# Side-chain swaps in a minibinder for an actinomycete polyketide cyclase family protein

A loop phenylalanine, held between the binder's two helices, is the landmark of this site. The target is a polyketide cyclase / dehydrase and lipid transport protein from unclassified Actinomycetes. Besides that loop, it presents a helix with a largely hydrophobic face and a strand that pairs with a short binder strand. All structures and binding outcomes here come from computation, with nothing measured.

Target sequence: MPTRRSHVIVKGAPDEVWGLIRDPLGWNPWFPEMGESSMEGDLRTITLPSGLSIVEQITTVDDELRRFQYRIVENFVIKDHLSTIDVFDLGDGTSLVSYSLEIQPDAMAIMLGYVTGQALLHLREIFEGE

Starting 82-residue binder: PKKLTEEEKEKKIKKLEKIVYKILDKLYKEAVKILEKNGIDAGGYDNYDKATDDQQKAKKKVFEVYFNVYEAAETAYEEIQQ

Here is the predicted structure of the unmutated complex.
Amino acid sequence: MPTRRSHVIVKGAPDEVWGLIRDPLGWNPWFPEMGESSMEGDLRTITLPSGLSIVEQITTVDDELRRFQYRIVENFVIKDHLSTIDVFDLGDGTSLVSYSLEIQPDAMAIMLGYVTGQALLHLREIFEGE
Amino acid sequence: PKKLTEEEKEKKIKKLEKIVYKILDKLYKEAVKILEKNGIDAGGYDNYDKATDDQQKAKKKVFEVYFNVYEAAETAYEEIQQ
Repeated sequence: MPTRRSHVIVKGAPDEVWGLIRDPLGWNPWFPEMGESSMEGDLRTITLPSGLSIVEQITTVDDELRRFQYRIVENFVIKDHLSTIDVFDLGDGTSLVSYSLEIQPDAMAIMLGYVTGQALLHLREIFEGE
Repeated sequence: PKKLTEEEKEKKIKKLEKIVYKILDKLYKEAVKILEKNGIDAGGYDNYDKATDDQQKAKKKVFEVYFNVYEAAETAYEEIQQ
């Protein structure tokens, strides 16, 4: 199962950056491709413009590690998935944000790698738009 | 109105799955070529502090094709299940 990982340095303190990430329904400011989302229990449902749904299980929200993990619930194309976001304190008022994913089939890593990378760029922009 | 049996649905789903994975495999090979031609590591690591606009455009073009295939496949699957 291939791993795809991206990172960005964000001009924001770790708790500020983590505050945006830790709320699974608060992602639209930095992850607009997420579209409309809702939660039931630990399941986040993403409704795409086409009307198709992607269901995700939020498996980790760890405020001490500043780690967010979720799995796309198996659907017809996507058979296995785990995404991990980690926020690291760089010690100077900035943060390193790592966004990794593992997915089957391998080909889907390119699709998801684009949207997760765009999300990181948008996240960085939030903290640079003074 | 004719409804498919569960056996007929399973047969159609397996056929659809083979077609979709064959398309995805072909797209993966082409996407790797496109990304690497644009200086992007298709092997699994991206540093977005250093990404150029041209690299992002290449990624977007590849993504759009994959996303269209993904949506077509999921839509066809839902139609079989009805």

Each mutant is made from, and compared with, the baseline: the best design so far. Swaps are always in the binder, and target residues are identified as such.

## 1. Lys60Arg

What Lys60Arg does to predicted binding is leave it about as is. On the binder's second helix, either long, positive side chain rests against target Tyr114. The baseline keeps lysine.

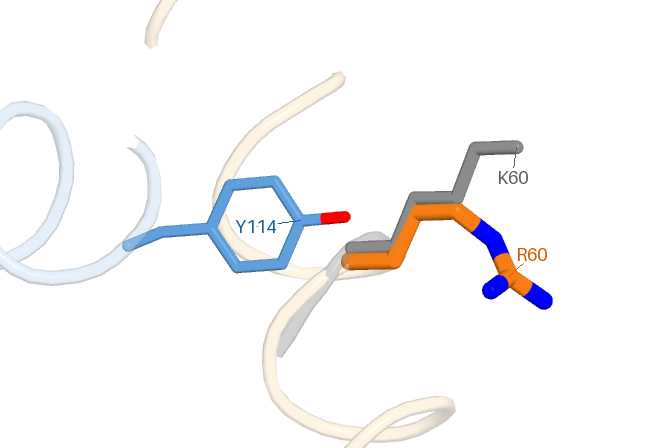
Lys60Arg beside target Tyr114, with the old side chain gray, the new one orange and the target blue. Dashes in these pictures mark polar contacts in a single prediction; a bond that most other predictions lack is treated as absent in the text.

## 2. Gly43Ala, Tyr48Met and Phe67Val

Predicted affinity after Gly43Ala, Tyr48Met and Phe67Val is improved. In the loop after the binder's strand, Met48 retains tyrosine's packing with target Ser6, Gly117 and Leu121 and extends it to His7, Val8 and Leu120. A flexible, nonpolar chain may fit better between the target's strand and helix, although hydrogen bonds to target Arg124 from position 48, and to target His7 from Tyr45 and Asn47, disappear.

Position 43 still only grazes the target, while Val67 keeps target Met111 but loses Leu48. No swap can be credited alone, and all three enter the baseline.

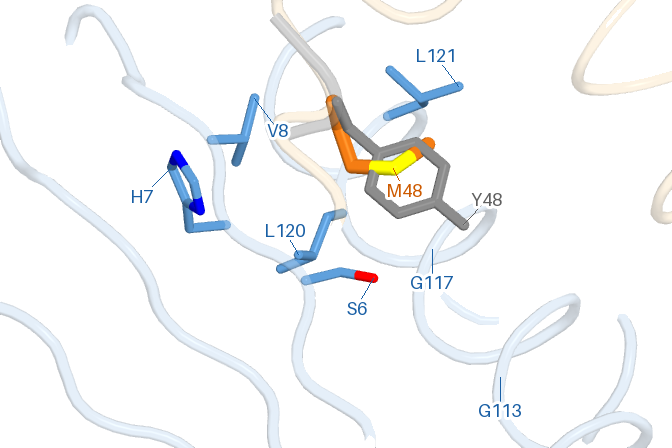
Tyr48Met among target Ser6, His7, Val8, Gly117, Leu120 and Leu121.

## 3. Leu16Phe, Glu17Lys and Tyr70Lys

Binding is modelled for Leu16Phe, Glu17Lys and Tyr70Lys, which together hurt it badly. Tyr70 nestles among target Ile54, Val77, Ile78 and Met108 and hydrogen-bonds to target Asn75, whereas lysine merely brushes Val77. Positions 16 and 17 still meet target Phe76, but reversing the charge at 17 breaks the salt bridge to target Lys79. The vacated hydrophobic patch and the lost charge pair are both plausible causes. The baseline stands.

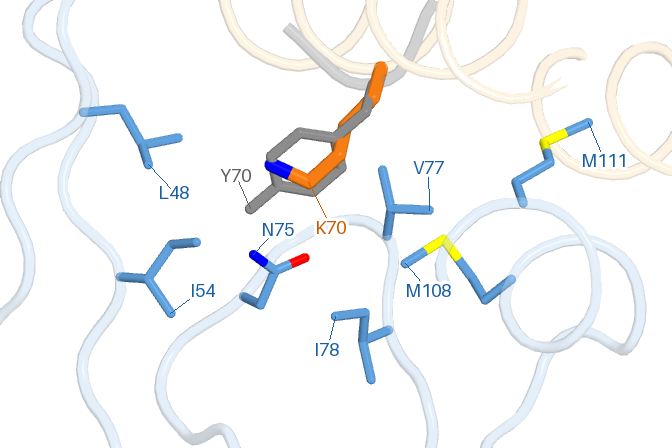
Tyr70Lys with target Ile54, Asn75, Val77, Ile78 and Met108.

## 4. Tyr21Glu, Ala31Leu and Glu74Leu

What Tyr21Glu, Ala31Leu and Glu74Leu do, basically, is reduce predicted binding. Glu21 gives up tyrosine's contacts with target Pro105 and the Val77 backbone, and Leu31 has no stable hold on target Ile110. Leu74 preserves glutamate's packing but cannot hydrogen-bond to the backbone of target Phe76 and Val77. The binder's Glu17 also loses its salt bridge. A looser first helix may contribute, though the effects cannot be separated. None of the swaps is kept.

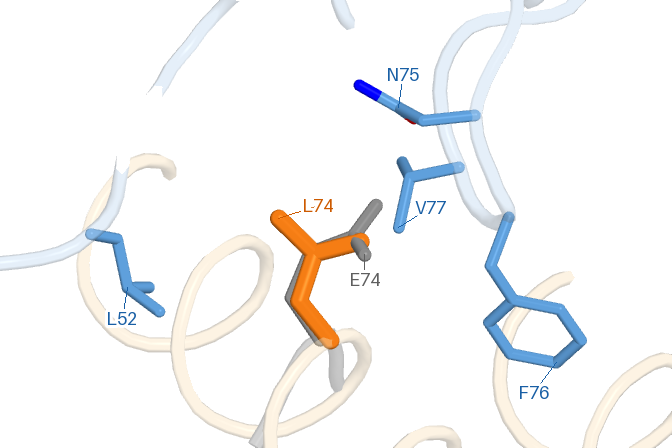
Glu74Leu with target Leu52, Asn75, Phe76 and Val77.

## 5. Tyr45Thr

Tyr45Thr seems to leave computed affinity intact. Threonine, generally comfortable in strands, lies against target Arg5 as tyrosine does and adds a hydrogen bond to it. Packing elsewhere shows both gains and losses, and Tyr45 stays.

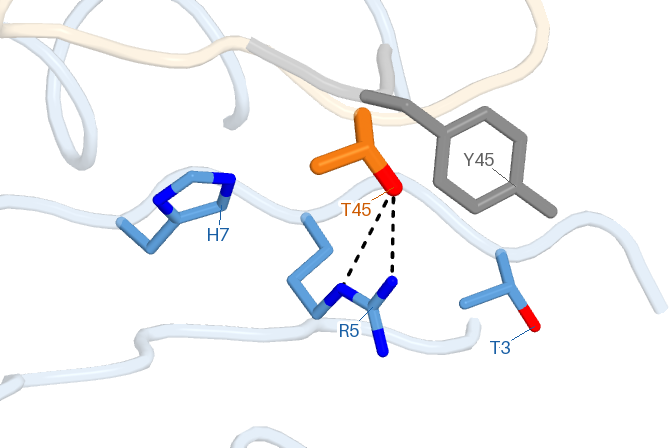
Tyr45Thr alongside target Thr3, Arg5 and His7.

## 6. Asn47Leu

The Asn47Leu mutant is predicted to associate about as readily as the baseline. This strand position largely lets go of target His7, and the binder's Asp46 trades a backbone hydrogen bond with that histidine for one to target Ser6. Asparagine's contact appears dispensable, but the swap is not adopted.

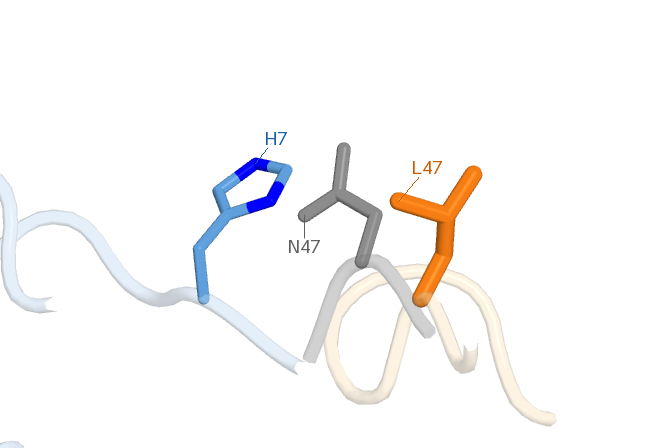
Asn47Leu next to target His7.

## 7. Lys59Gly

What Lys59Gly does to modelled binding is leave it much the same. Glycine removes most of this helical position's contact with target Tyr114, along with a positive charge near target Arg4. Lost packing and relieved repulsion may cancel out. Lys59 remains.

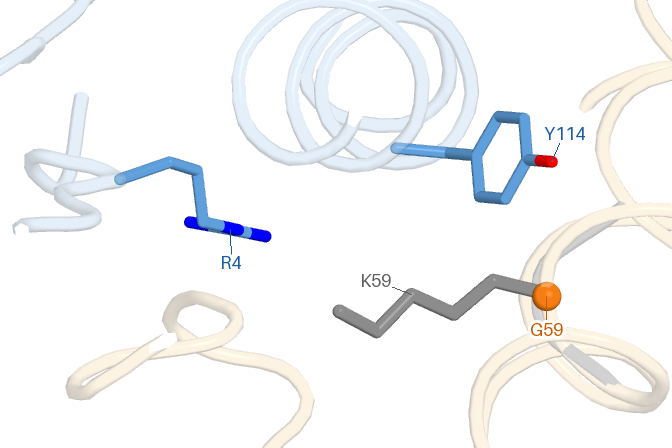
Lys59Gly with target Arg4 and Tyr114.

## 8. Leu35Tyr

Computed affinity after Leu35Tyr is improved. Near the end of the binder's first helix, leucine contacts target Ile110, while tyrosine also reaches target Arg4. Aromatic rings pack well against arginine, so spanning the target's helix and strand is a likely source of the gain. Tyr35 joins the baseline.

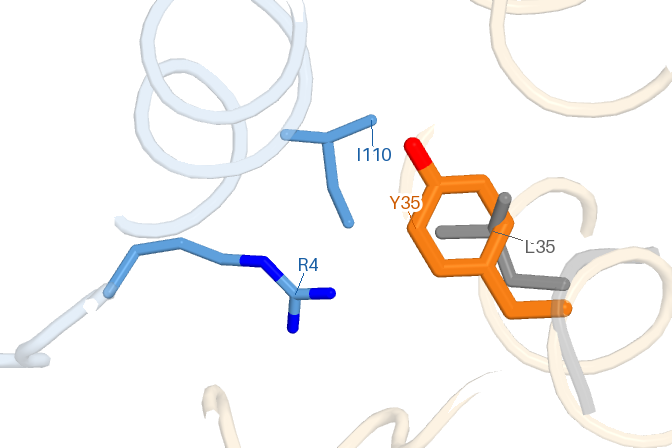
Leu35Tyr with target Arg4 and Ile110.

## 9. Val20Leu, Leu24Tyr and Glu71Pro

Binding is computed for Val20Leu, Leu24Tyr and Glu71Pro, which together hurt it. Leu20 settles against target Phe76, and Tyr24 exchanges target Met108 for Val77, Pro105 and Ala107. The binder's nearby Tyr21 loses its contacts, perhaps crowded out. Pro71 still touches target Leu52 but forfeits the hydrogen bond to Ser50, and proline may strain the second helix. The cause is unresolved, and all three swaps are dropped.

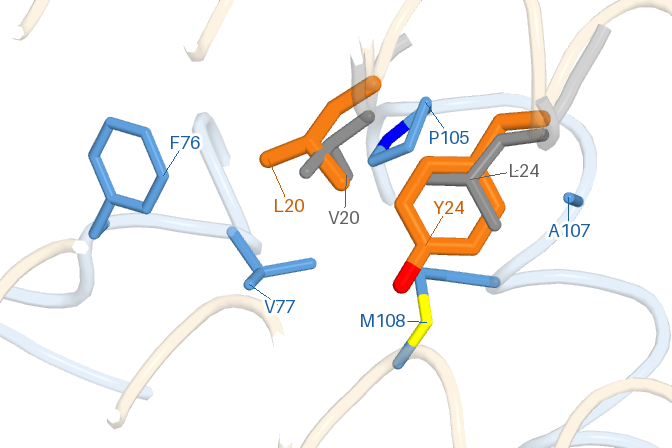
Leu24Tyr and Val20Leu with target Phe76, Val77, Pro105, Ala107 and Met108.

## 10. Val67Phe

What Val67Phe does, basically, is leave predicted binding where it is. Valine only skims target Met111 in this baseline, and the restored ring engages both target Leu48 and Met111 without evident benefit. This suggests that mutant 2 owes its gain to position 48, position 43 or both. Val67 is retained.

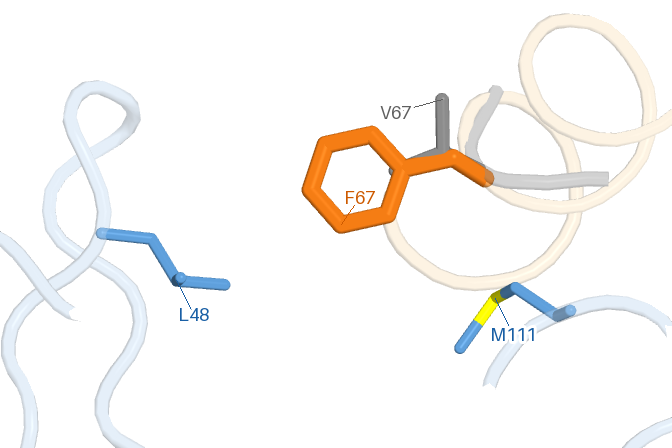
Val67Phe with target Leu48 and Met111.

## 11. Tyr28Phe

Tyr28Phe seems to preserve predicted affinity. Without its hydroxyl, this first-helix ring loses target Asp106 but still covers Ala107 and Ile110, so the nonpolar contact appears sufficient. The baseline keeps tyrosine.

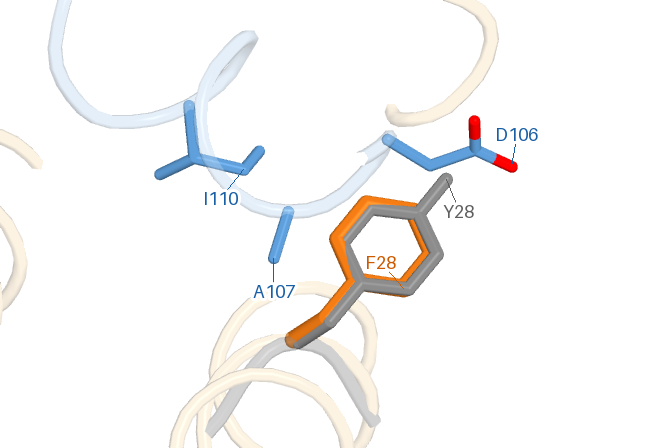
Tyr28Phe with target Asp106, Ala107 and Ile110.

## 12. Leu24Ile

The Leu24Ile mutant is expected to bind about as readily as the baseline. Isoleucine maintains the first helix's contact with target Met108 and adds Ala107. Either aliphatic shape seems to suit this nonpolar spot, and Leu24 stays.

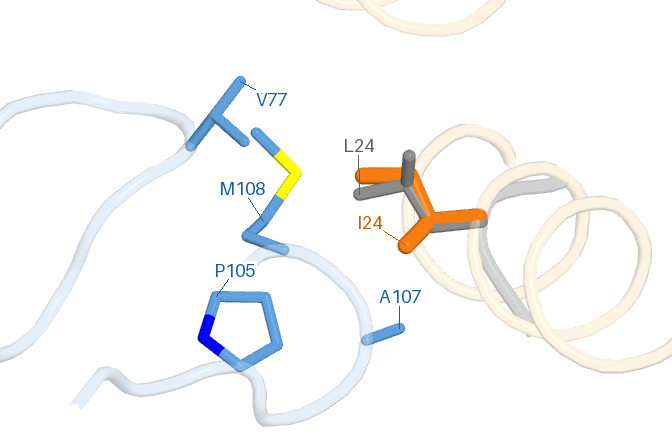
Leu24Ile near target Val77, Pro105, Ala107 and Met108.

## 13. Tyr70Phe

What Tyr70Phe does to computed binding is leave it essentially as is. The hydrogen bond to target Asn75 goes, but the ring holds target Val77, Ile78, Met108 and Met111 and now also presses against Leu52, Ile54 and Asn75. Set beside the lysine in mutant 3, this suggests that hydrophobic bulk matters more than the hydroxyl. Tyr70 remains.

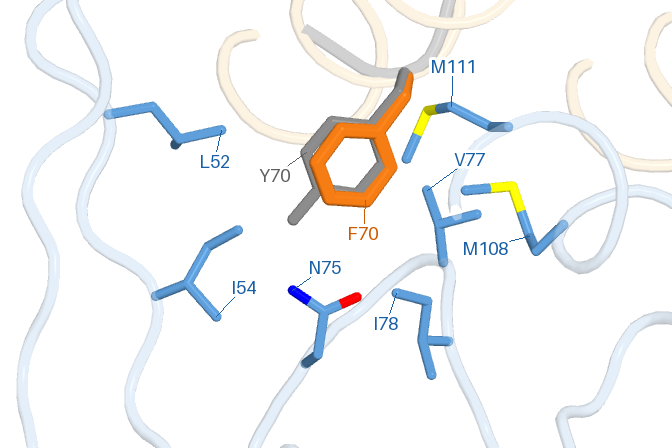
Tyr70Phe among target Leu52, Ile54, Asn75, Val77, Ile78, Met108 and Met111.

## 14. Tyr28Trp, Tyr45Asp and Glu74Val

Modelled affinity after Tyr28Trp, Tyr45Asp and Glu74Val is about unchanged. Trp28 keeps tyrosine's partners. Asp45 gains a salt bridge to target Arg5 and a hydrogen bond to His7. Val74 retains target Leu52 but loses both packing and hydrogen bonds with Phe76 and Val77. Gains along the strand may offset losses at the loop, or neither may matter much. The baseline stands.

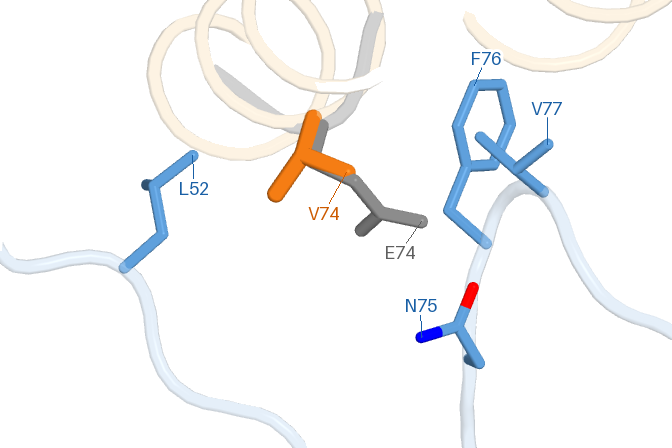
Glu74Val with target Leu52, Asn75, Phe76 and Val77.

## 15. Tyr21Phe

Tyr21Phe seems to leave predicted affinity intact. Phenylalanine replaces the hydrogen bond to the backbone of target Val77 with packing and stays against target Lys79 and Pro105. Here too the ring appears to be enough. Tyr21 is kept.

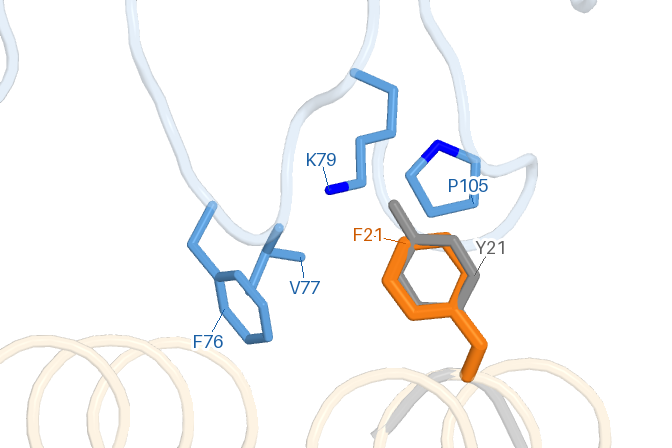
Tyr21Phe near target Phe76, Val77, Lys79 and Pro105.

## 16. Tyr66Leu

Binding is modelled for Tyr66Leu, which helps it. On the second helix, leucine keeps target Ile110 and Met111 while giving up tyrosine's packing and hydrogen bond with target Ala107. The binder's neighboring Val67 now rests on target Met111. A smaller, helix-friendly side chain may seat the helix better, but the contacts alone do not explain the gain. Leu66 is carried forward.

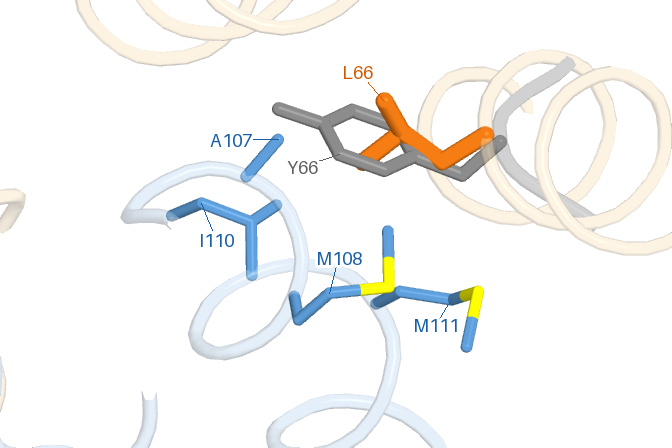
Tyr66Leu with target Ala107, Met108, Ile110 and Met111.

## The resulting design

Mutant 16 is the best overall and is predicted to bind far better than the start. It carries Leu35Tyr, Gly43Ala, Tyr48Met, Tyr66Leu and Phe67Val, and its interface is modelled with confidence.

Final sequence: PKKLTEEEKEKKIKKLEKIVYKILDKLYKEAVKIYEKNGIDAAGYDNMDKATDDQQKAKKKVFEVLVNVYEAAETAYEEIQQ

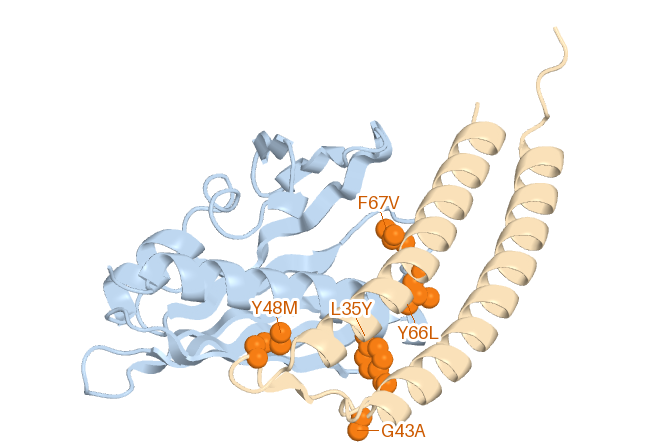
The whole final complex, with the target pale blue, the binder pale orange and side chains that differ from the start as orange spheres.

## What the target wants from a binder

The predictions favor a broad hydrophobic face beside a paired strand. Along the target's helix, they prefer tyrosine at binder position 35 and leucine at 66, each supported by a lone swap. Methionine at 48 probably helps, though it is never tested alone. Position 28 accepts different aromatic rings, 24 takes leucine or isoleucine, and 67 takes valine or phenylalanine. Phe63, never varied, covers target Met111, Tyr114 and Val115.

Around the target's Phe76 loop, the favored designs have rings at 21 and 70, with hydroxyls optional. Binder Ile13, Leu16, Glu17, Glu74 and Tyr77 surround the phenylalanine, and Glu17 pairs with target Lys79. Along the strand, backbone hydrogen bonds are joined by salt bridges from binder Asp46 and Asp49 to target Arg4 and Arg124, respectively. Positions 45, 47, 59 and 60 tolerate the swaps tried.

The predictions disfavor designs with a charge replacing the ring at 21 or 70, lysine at 17, extra bulk at 20 and 24, or proline at 71. Each of these warnings comes from combined swaps, so the individual costs remain uncertain.